Engineer: The target is a PDDEXK-like domain protein from Gammaproteobacteria, a putative exodeoxyribonuclease 8.

Target sequence: MKTYQSLFSHPHAKWLIEAEGDPEISIFWNEETTGELAKCRPDKFLSEHSCIVDLKTTGDIAGDIERIEKSFFNYRYHVQDAWYTKGYETAYNDKLSSFIFLVVSTKLNCGRYPVRLFDLAQEVKELGKTEYLEDIATYHECKTSNDWAAIETIKLPYYME

Starting binder, 63 residues: QKRLLKLFNFRAKSKKDYEKKVREILKKNPDYELFFFDDPDDDDFDEDAEEGFFSYVLLQKKR

The predicted pose of the binder on its target:
Amino acid sequence: MKTYQSLFSHPHAKWLIEAEGDPEISIFWNEETTGELAKCRPDKFLSEHSCIVDLKTTGDIAGDIERIEKSFFNYRYHVQDAWYTKGYETAYNDKLSSFIFLVVSTKLNCGRYPVRLFDLAQEVKELGKTEYLEDIATYHECKTSNDWAAIETIKLPYYME
Amino acid sequence: QKRLLKLFNFRAKSKKDYEKKVREILKKNPDYELFFFDDPDDDDFDEDAEEGFFSYVLLQKKR
Repeated sequence: MKTYQSLFSHPHAKWLIEAEGDPEISIFWNEETTGELAKCRPDKFLSEHSCIVDLKTTGDIAGDIERIEKSFFNYRYHVQDAWYTKGYETAYNDKLSSFIFLVVSTKLNCGRYPVRLFDLAQEVKELGKTEYLEDIATYHECKTSNDWAAIETIKLPYYME
Repeated sequence: QKRLLKLFNFRAKSKKDYEKKVREILKKNPDYELFFFDDPDDDDFDEDAEEGFFSYVLLQKKR
């Protein structure tokens, strides 16, 4: 008896994850305003579509879109979007057509793990660009000024790793 | 050339409602075809959720 399905059981979700293209390639570039060596590692790149797909999981996907939207800003996914987009466009000298977040529920719903797709409006992407520029500038200043760096809580943002 | 994508998000109250909305979307986008889609079953719907559940379809430009 087959009473459960997962993202990997759904034919089209499985295909998107396993589709052609390089999963988790590392992209490197010099960030133009600071000269710092930058990198990112997109979960999936669909070369035919010039599209980055990023996998996210959540325990609360069901009917609460507002909570998902708040989570996006709290985790700074708009900043990740802008950072990855710049990295791709710089390293490949090519415009990225789409950035899609593939959000998978960790909670089973009627034998399946629900899946949602999101993209960001242009003004949200521009906010992400503003914020990563602030982040890399702060990093650069701490690095070059040597380290008054306030010690306890300064970390690289996750998307710069 | 790049193969353009279009993403549509919407709520659906049943599998029949989902399929109706997808057909309407395809009718309005004749140069596009299905690429990635939710494809829910009637078992995926919560009868107590009056607003339905959130779903989607991703289209790609026909070659």

What is the site like?

Analyst: The target offers helical residues His12, Trp15, Leu16, Glu48 and His49, strand residues Arg116 and Leu117, and charged loop residues Asp94 and Arg112. All structures and outcomes here come from computation, not measurement.

Engineer: The first step mutates the binder with Lys2Thr, Phe37Gly and Phe54Glu. What happens?

Analyst: Loop residue Lys2 pairs with target Asp94, while strand residues Phe37 and Phe54 lie against target His12 and Ile65/Arg116, respectively. The variant ranks worse. The binder shifts, losing the Asp94 salt bridge and Ile65 contact; either could matter.

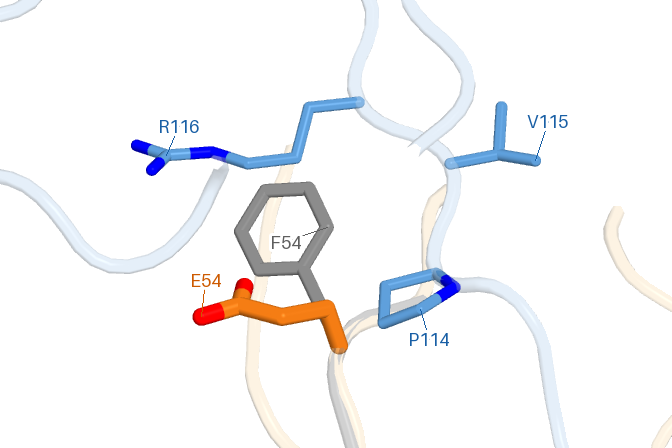
Phe54Glu near target Arg116, old binder overlaid on the new pose, with old side chains gray, new orange and target residues blue. Only one of the repeated predictions is pictured each time, with dashes for its possible hydrogen bonds; some don't hold up in repeat predictions, and the text doesn't count them.

Engineer: Back on the starting design, what about Leu5Ile and Gln60Val?

Analyst: On the first strand, Leu5 touches target His49 and Cys51; on the third, Gln60 hydrogen-bonds to His49. Predicted binding is essentially unchanged. The similarly hydrophobic Ile5 keeps both partners, and Val60's lost hydrogen bond seems affordable. The start remains the current lead.

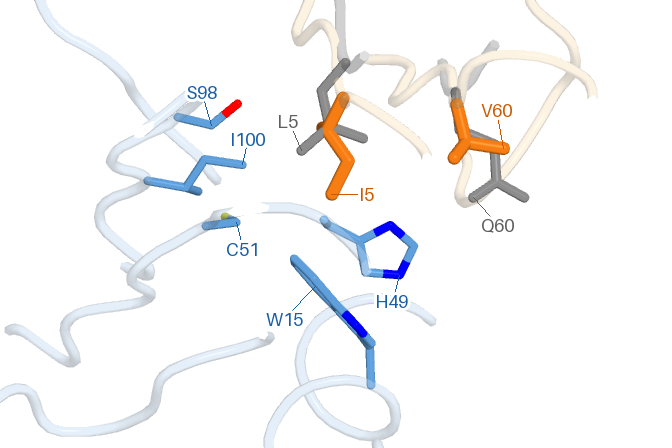
Leu5Ile and Gln60Val near target His49 and Cys51.

Engineer: And Arg3Asn, Phe36Val and Asp44Trp?

Analyst: Loop residues Arg3 and Asp44 form salt bridges with target Glu48 and Arg112, respectively. Phe36, on the second strand, contacts target His12, Leu16 and nearby hydrophobic residues. The ranking is about level, so nothing is kept. Asn3 preserves a backbone hydrogen bond to Glu48 and Val36 meets target Trp15 and Leu16, perhaps offsetting the lost bridges.

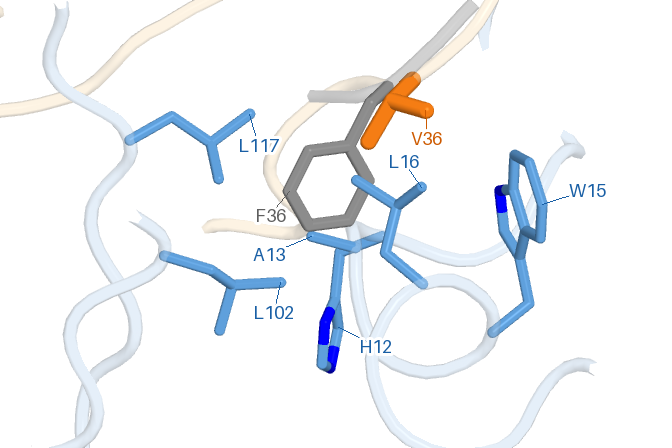
Phe36Val near target His12, Trp15 and Leu16.

Engineer: How do Asn9Phe and Leu58Lys fare?

Analyst: Asn9 hydrogen-bonds to target Leu117's backbone, and Leu58, on the third strand, rests against target Ile100 and Leu117. Predicted binding is sharply reduced. No reliable placement emerges; burying a charge among hydrophobic residues is one plausible cause.

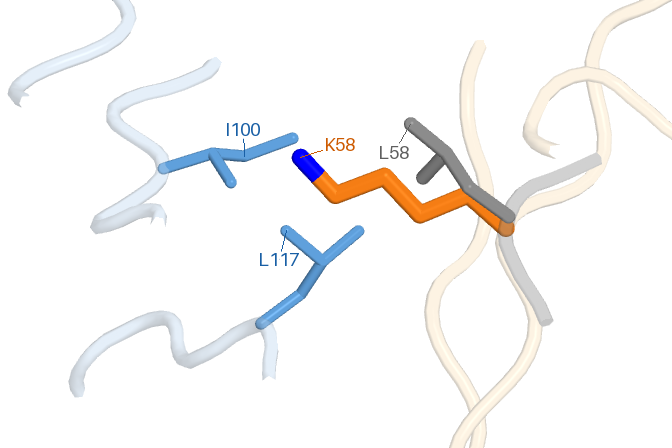
Leu58Lys laid onto the earlier pose, beside target Ile100 and Leu117.

Engineer: What about Phe37Gln, Phe54Gln and Gln60Arg?

Analyst: The originals touch target His12, Ile65/Arg116 and His49, respectively. This ranks worse. Gln37 finds no lasting partner, Gln54 keeps only Arg116, and Arg60 leans on His49. The binder shifts and its N-terminal hydrogen bonds suffer, possibly adding to the cost of removing aromatic packing.

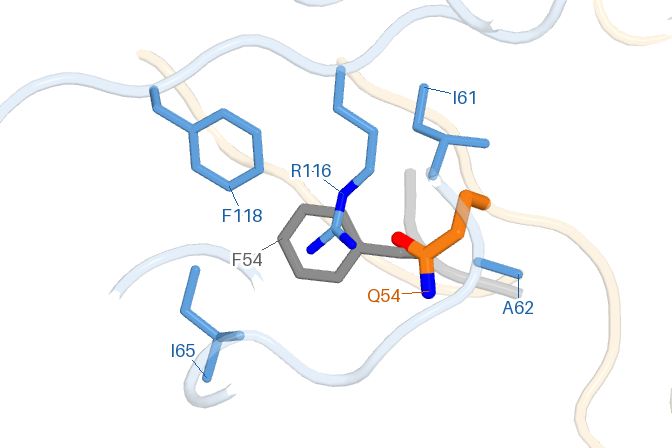
Phe54Gln near target Ile65 and Arg116.

Engineer: And the loop mutations Asp43Phe and Arg63Tyr?

Analyst: Asp43 grazes target Cys110, and Arg63 pairs with target Glu48. Predicted binding is improved, making this the current lead. Tyr63 hydrogen-bonds to Glu48, while Phe43 has no consistent partner. The contacts don't explain the gain.

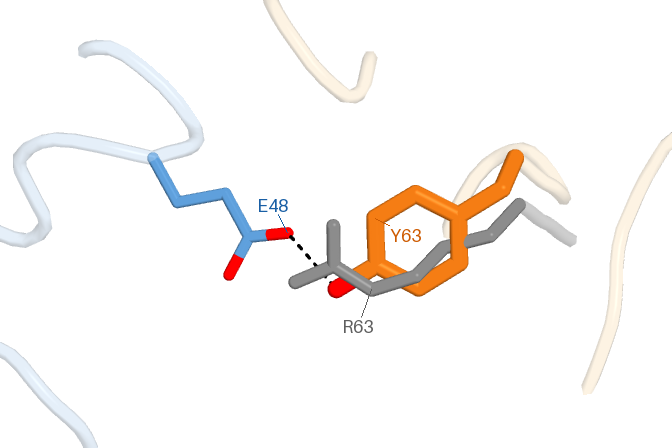
Arg63Tyr beside target Glu48.

Engineer: From there, what do Lys2Gln and Asp39Ser do?

Analyst: Lys2 engages target Ser50, Asp94 and the Lys95 backbone; loop residue Asp39 brushes target His12. The pair ranks worse. Ser39 still brushes His12, but Gln2 disengages and binder Arg3 releases target Glu48, suggesting that lysine's charge secures this end.

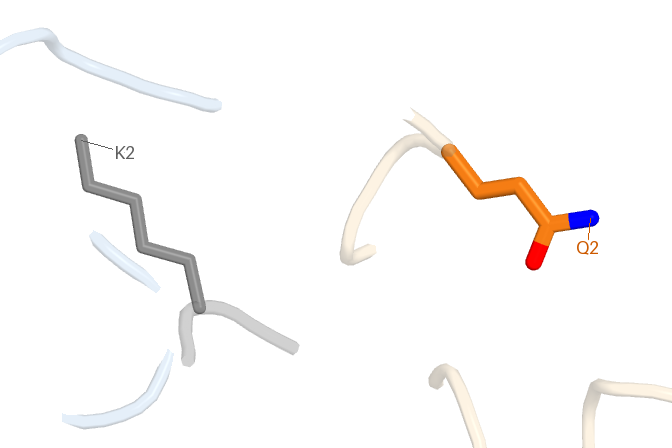
Lys2Gln, with the old binder overlaid on the new pose.

Engineer: What about Arg3Glu and Asp44Glu?

Analyst: Arg3 holds target Glu48 through backbone and side chain; Asp44 now touches target Cys110. Predicted binding is reduced. Glu44 keeps its contact, but Glu3 detaches and binder Lys2 loses target Asp94. Repulsion from Glu48 could explain why glutamate fares worse here than neutral asparagine.

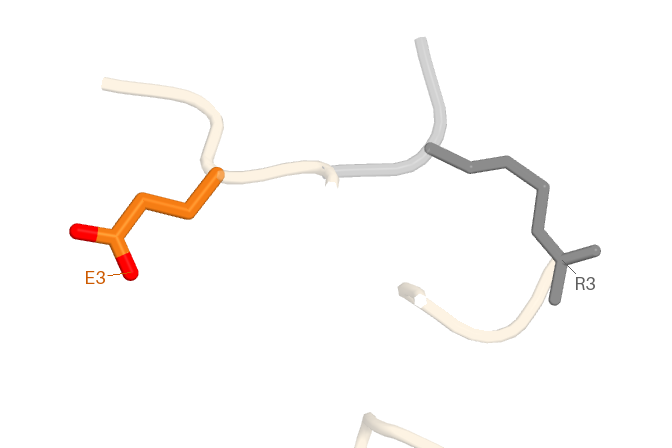
Arg3Glu, with the old binder overlaid on the new pose.

Engineer: Next, Asn9Glu, Phe35Val and Phe54Ile?

Analyst: Asn9 bonds to target Leu117's backbone, second-strand Phe35 meets target Trp15 and His49, and Phe54 now touches target Phe118. The result ranks far worse. In a shifted pose, Glu9 loses the bond, Val35 keeps only Trp15, and Ile54 meets target Arg116. No single mutation can be blamed.

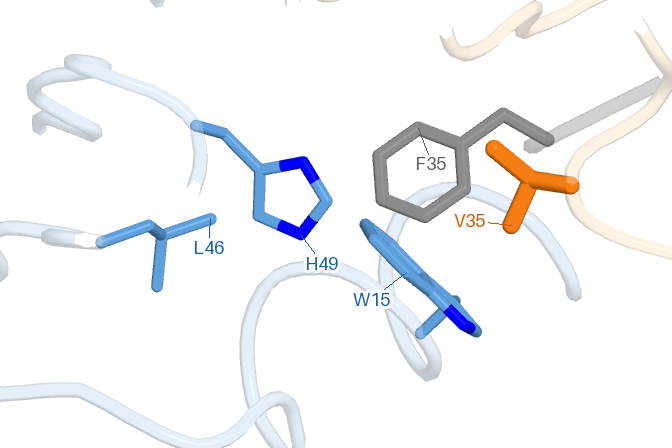
Phe35Val near target Trp15 and His49.

Engineer: What follows from Phe36Ser and Tyr56Gln?

Analyst: Phe36 contacts target His12, Trp15 and Leu16; Tyr56, on the third strand, lies against target Arg116 and Leu117. This ranks better and becomes the current lead. The binder resettles, with Ser36 hydrogen-bonding to His12 and Gln56 to Leu117's backbone, a partner binder Asn9 gives up. Well-placed polar groups apparently suit these spots better than bulky rings.

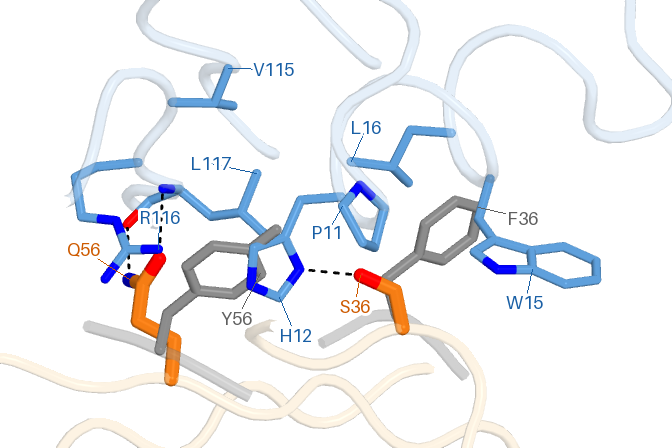
Phe36Ser and Tyr56Gln near target His12, Trp15, Arg116 and Leu117.

Engineer: On that design, what about Lys2Glu and Leu7Met?

Analyst: Lys2 still pairs with target Asp94, and first-strand Leu7 spans target Leu117, Phe118 and Asp119. Predicted binding is greatly reduced. Met7 loses Phe118, Glu2 comes away, and binder Arg3 leaves target Glu48. Repulsion between Glu2 and Asp94 may contribute.

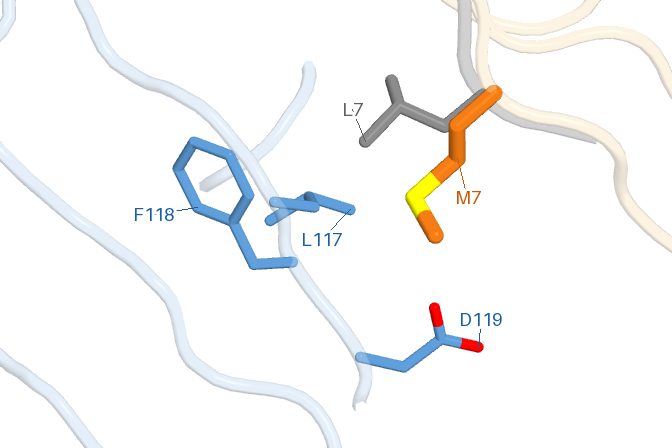
Leu7Met near target Leu117, Phe118 and Asp119, with the old binder overlaid on the new pose.

Engineer: And Glu47Pro, Phe53Pro and Phe54Glu?

Analyst: Binder Glu47 sits in a loop without a stable partner. Phe53 contacts target Arg112 and Tyr113, and Phe54 target Ile65 and Arg116. The variant ranks worse. Neither proline engages the target, though Glu54 forms a salt bridge with Arg116. Lost aromatic packing, or proline distorting the third strand, probably outweighs it.

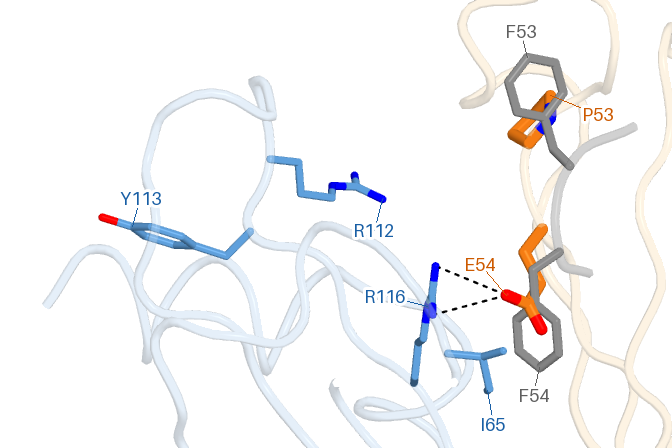
Phe54Glu and Phe53Pro near target Ile65, Arg112, Tyr113 and Arg116.

Engineer: How about Ser36Ala and Phe37Gln?

Analyst: Ser36 hydrogen-bonds to target His12, which Phe37 only skims. Predicted binding is reduced. Ala36 keeps just target Trp15, while Gln37's backbone bonds to His12. The serine hydroxyl may matter, though Phe37Gln also appears in an earlier decline.

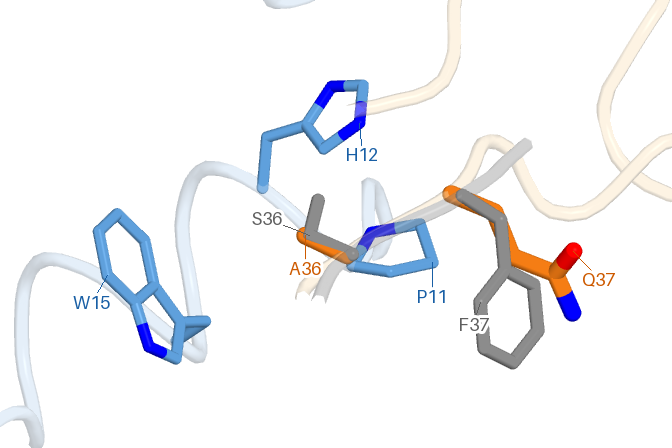
Ser36Ala and Phe37Gln near target His12 and Trp15.

Engineer: What about Leu7Lys, Gln60Arg and Tyr63Lys?

Analyst: Leu7 lies along target Leu117 to Asp119; Gln60 and Tyr63 hydrogen-bond to target His49 and Glu48, respectively. This ranks far worse. The complex has no dependable arrangement, so contacts can't explain it, but lysine seems ill-suited to Leu7's hydrophobic role.

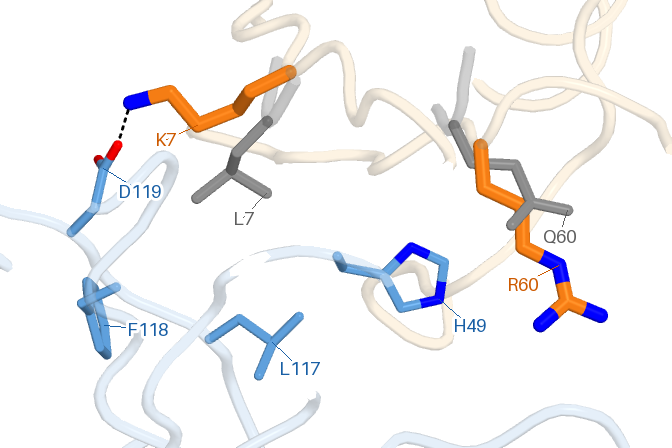
Leu7Lys and Gln60Arg with target His49 and Leu117 to Asp119.

Engineer: And Lys2Leu, Leu7Tyr and Phe43Met?

Analyst: Lys2 holds target Asp94, Leu7 covers the same target strand, and Phe43 grazes target Arg112. Predicted binding is much reduced. Leu2 relocates to target Trp15, His49 and Cys51, Tyr7 retains only target Leu117, and Met43 rests on Arg112. Binder Arg3 loses target Glu48, so the new packing seems to come at the expense of the N-terminal anchor.

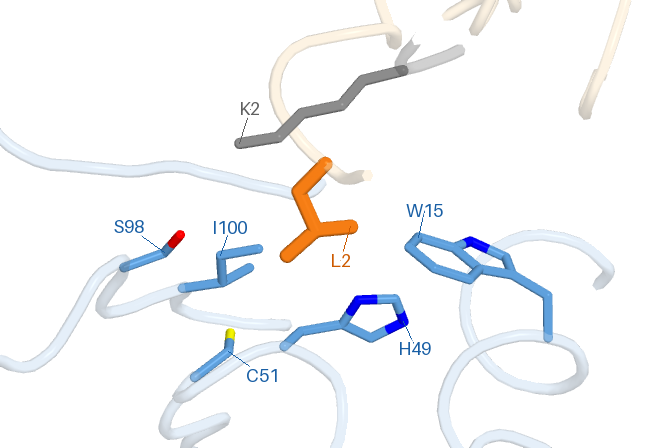
Lys2Leu near target Trp15, His49 and Cys51, with the old binder overlaid on the new pose.

Engineer: What do Asn9Glu, Phe35Val and Tyr63Arg give?

Analyst: Asn9 now lacks a regular partner, Phe35 touches target Trp15 and His49, and Tyr63 bonds to target Glu48. The combination ranks better and becomes the current lead. Glu9 and Arg63 make only glancing contacts, Val35 keeps Trp15, and binder Leu5 now reaches Trp15 too. Asn9Glu and Phe35Val earlier accompanied a steep drop; perhaps it helps that Phe54 stays and Gln56 has taken over Asn9's bond.

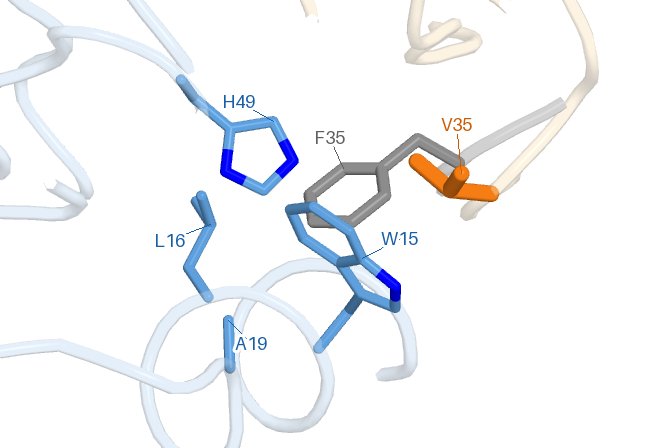
Phe35Val near target Trp15 and His49.

Engineer: From that design, Leu7Met and Gln60Asp?

Analyst: Leu7 touches target Leu117, and Gln60 bonds to target His49. Predicted binding is reduced. Met7 adds target Asp119, and Asp60 keeps the bond while reaching target Trp15. Binder Leu5 loses target Cys51, but the contacts offer no clear explanation.

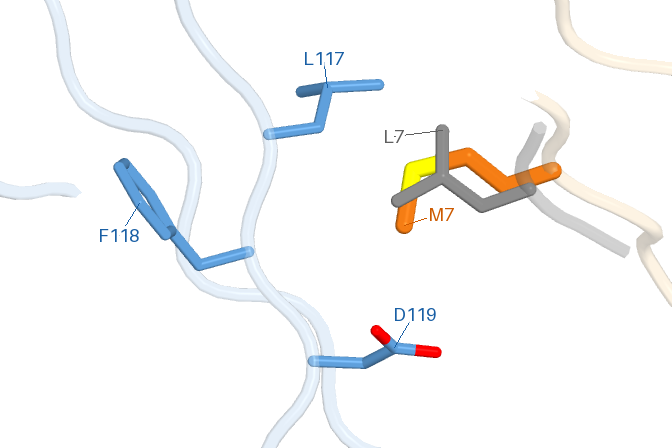
Leu7Met near target Leu117 and Asp119.

Engineer: And Leu5Phe with Leu58Phe?

Analyst: Both leucines touch target Trp15; Leu5 also meets target His49 and Cys51, and Leu58 target Leu16. This ranks far worse. Both rings reach additional residues, including target Ile100, yet binder Ser36 loses Trp15, suggesting overcrowding.

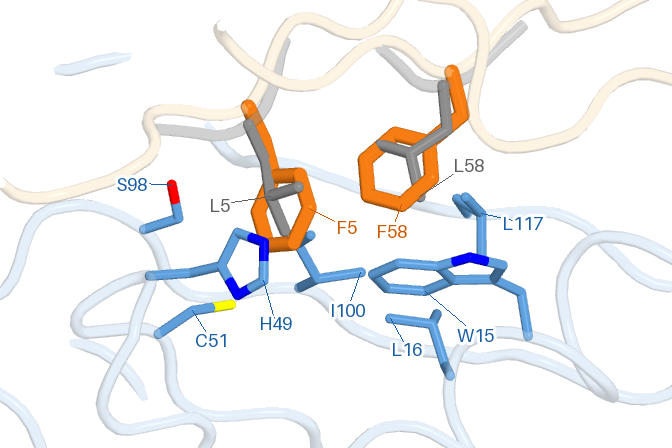
Leu5Phe and Leu58Phe near target Trp15, Leu16 and Ile100.

Engineer: Which design is best overall?

Analyst: The one carrying Asn9Glu, Phe35Val, Phe36Ser, Asp43Phe and Tyr56Gln, with Arg63 restored. It ranks far better than the start, and its interface is confidently predicted.

Final sequence: QKRLLKLFEFRAKSKKDYEKKVREILKKNPDYELVSFDDPDDFDFDEDAEEGFFSQVLLQKKR

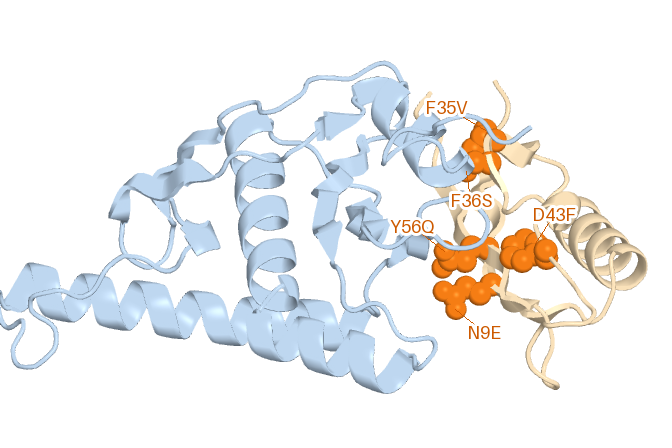
The final complex, target pale blue and binder pale orange, with side chains that differ from the start as orange spheres.

Engineer: So what does this target want?

Analyst: The predictions favor binder Lys2 against target Asp94, with Arg3 holding target Glu48. They favor medium-sized hydrophobic side chains at binder positions 5, 7, 35 and 58, against target Trp15, Leu16, Cys51 and Leu117, and an aromatic Phe54 by target Arg116. Polar Ser36 and Gln56 supply hydrogen bonds to target His12 and the Leu117 backbone.

They disfavor acidic residues at binder positions 2 and 3, lysine at 7 or 58, paired aromatic rings at 5 and 58, and proline in the third strand. Because the mutations come in groups, each single-position preference remains an inference.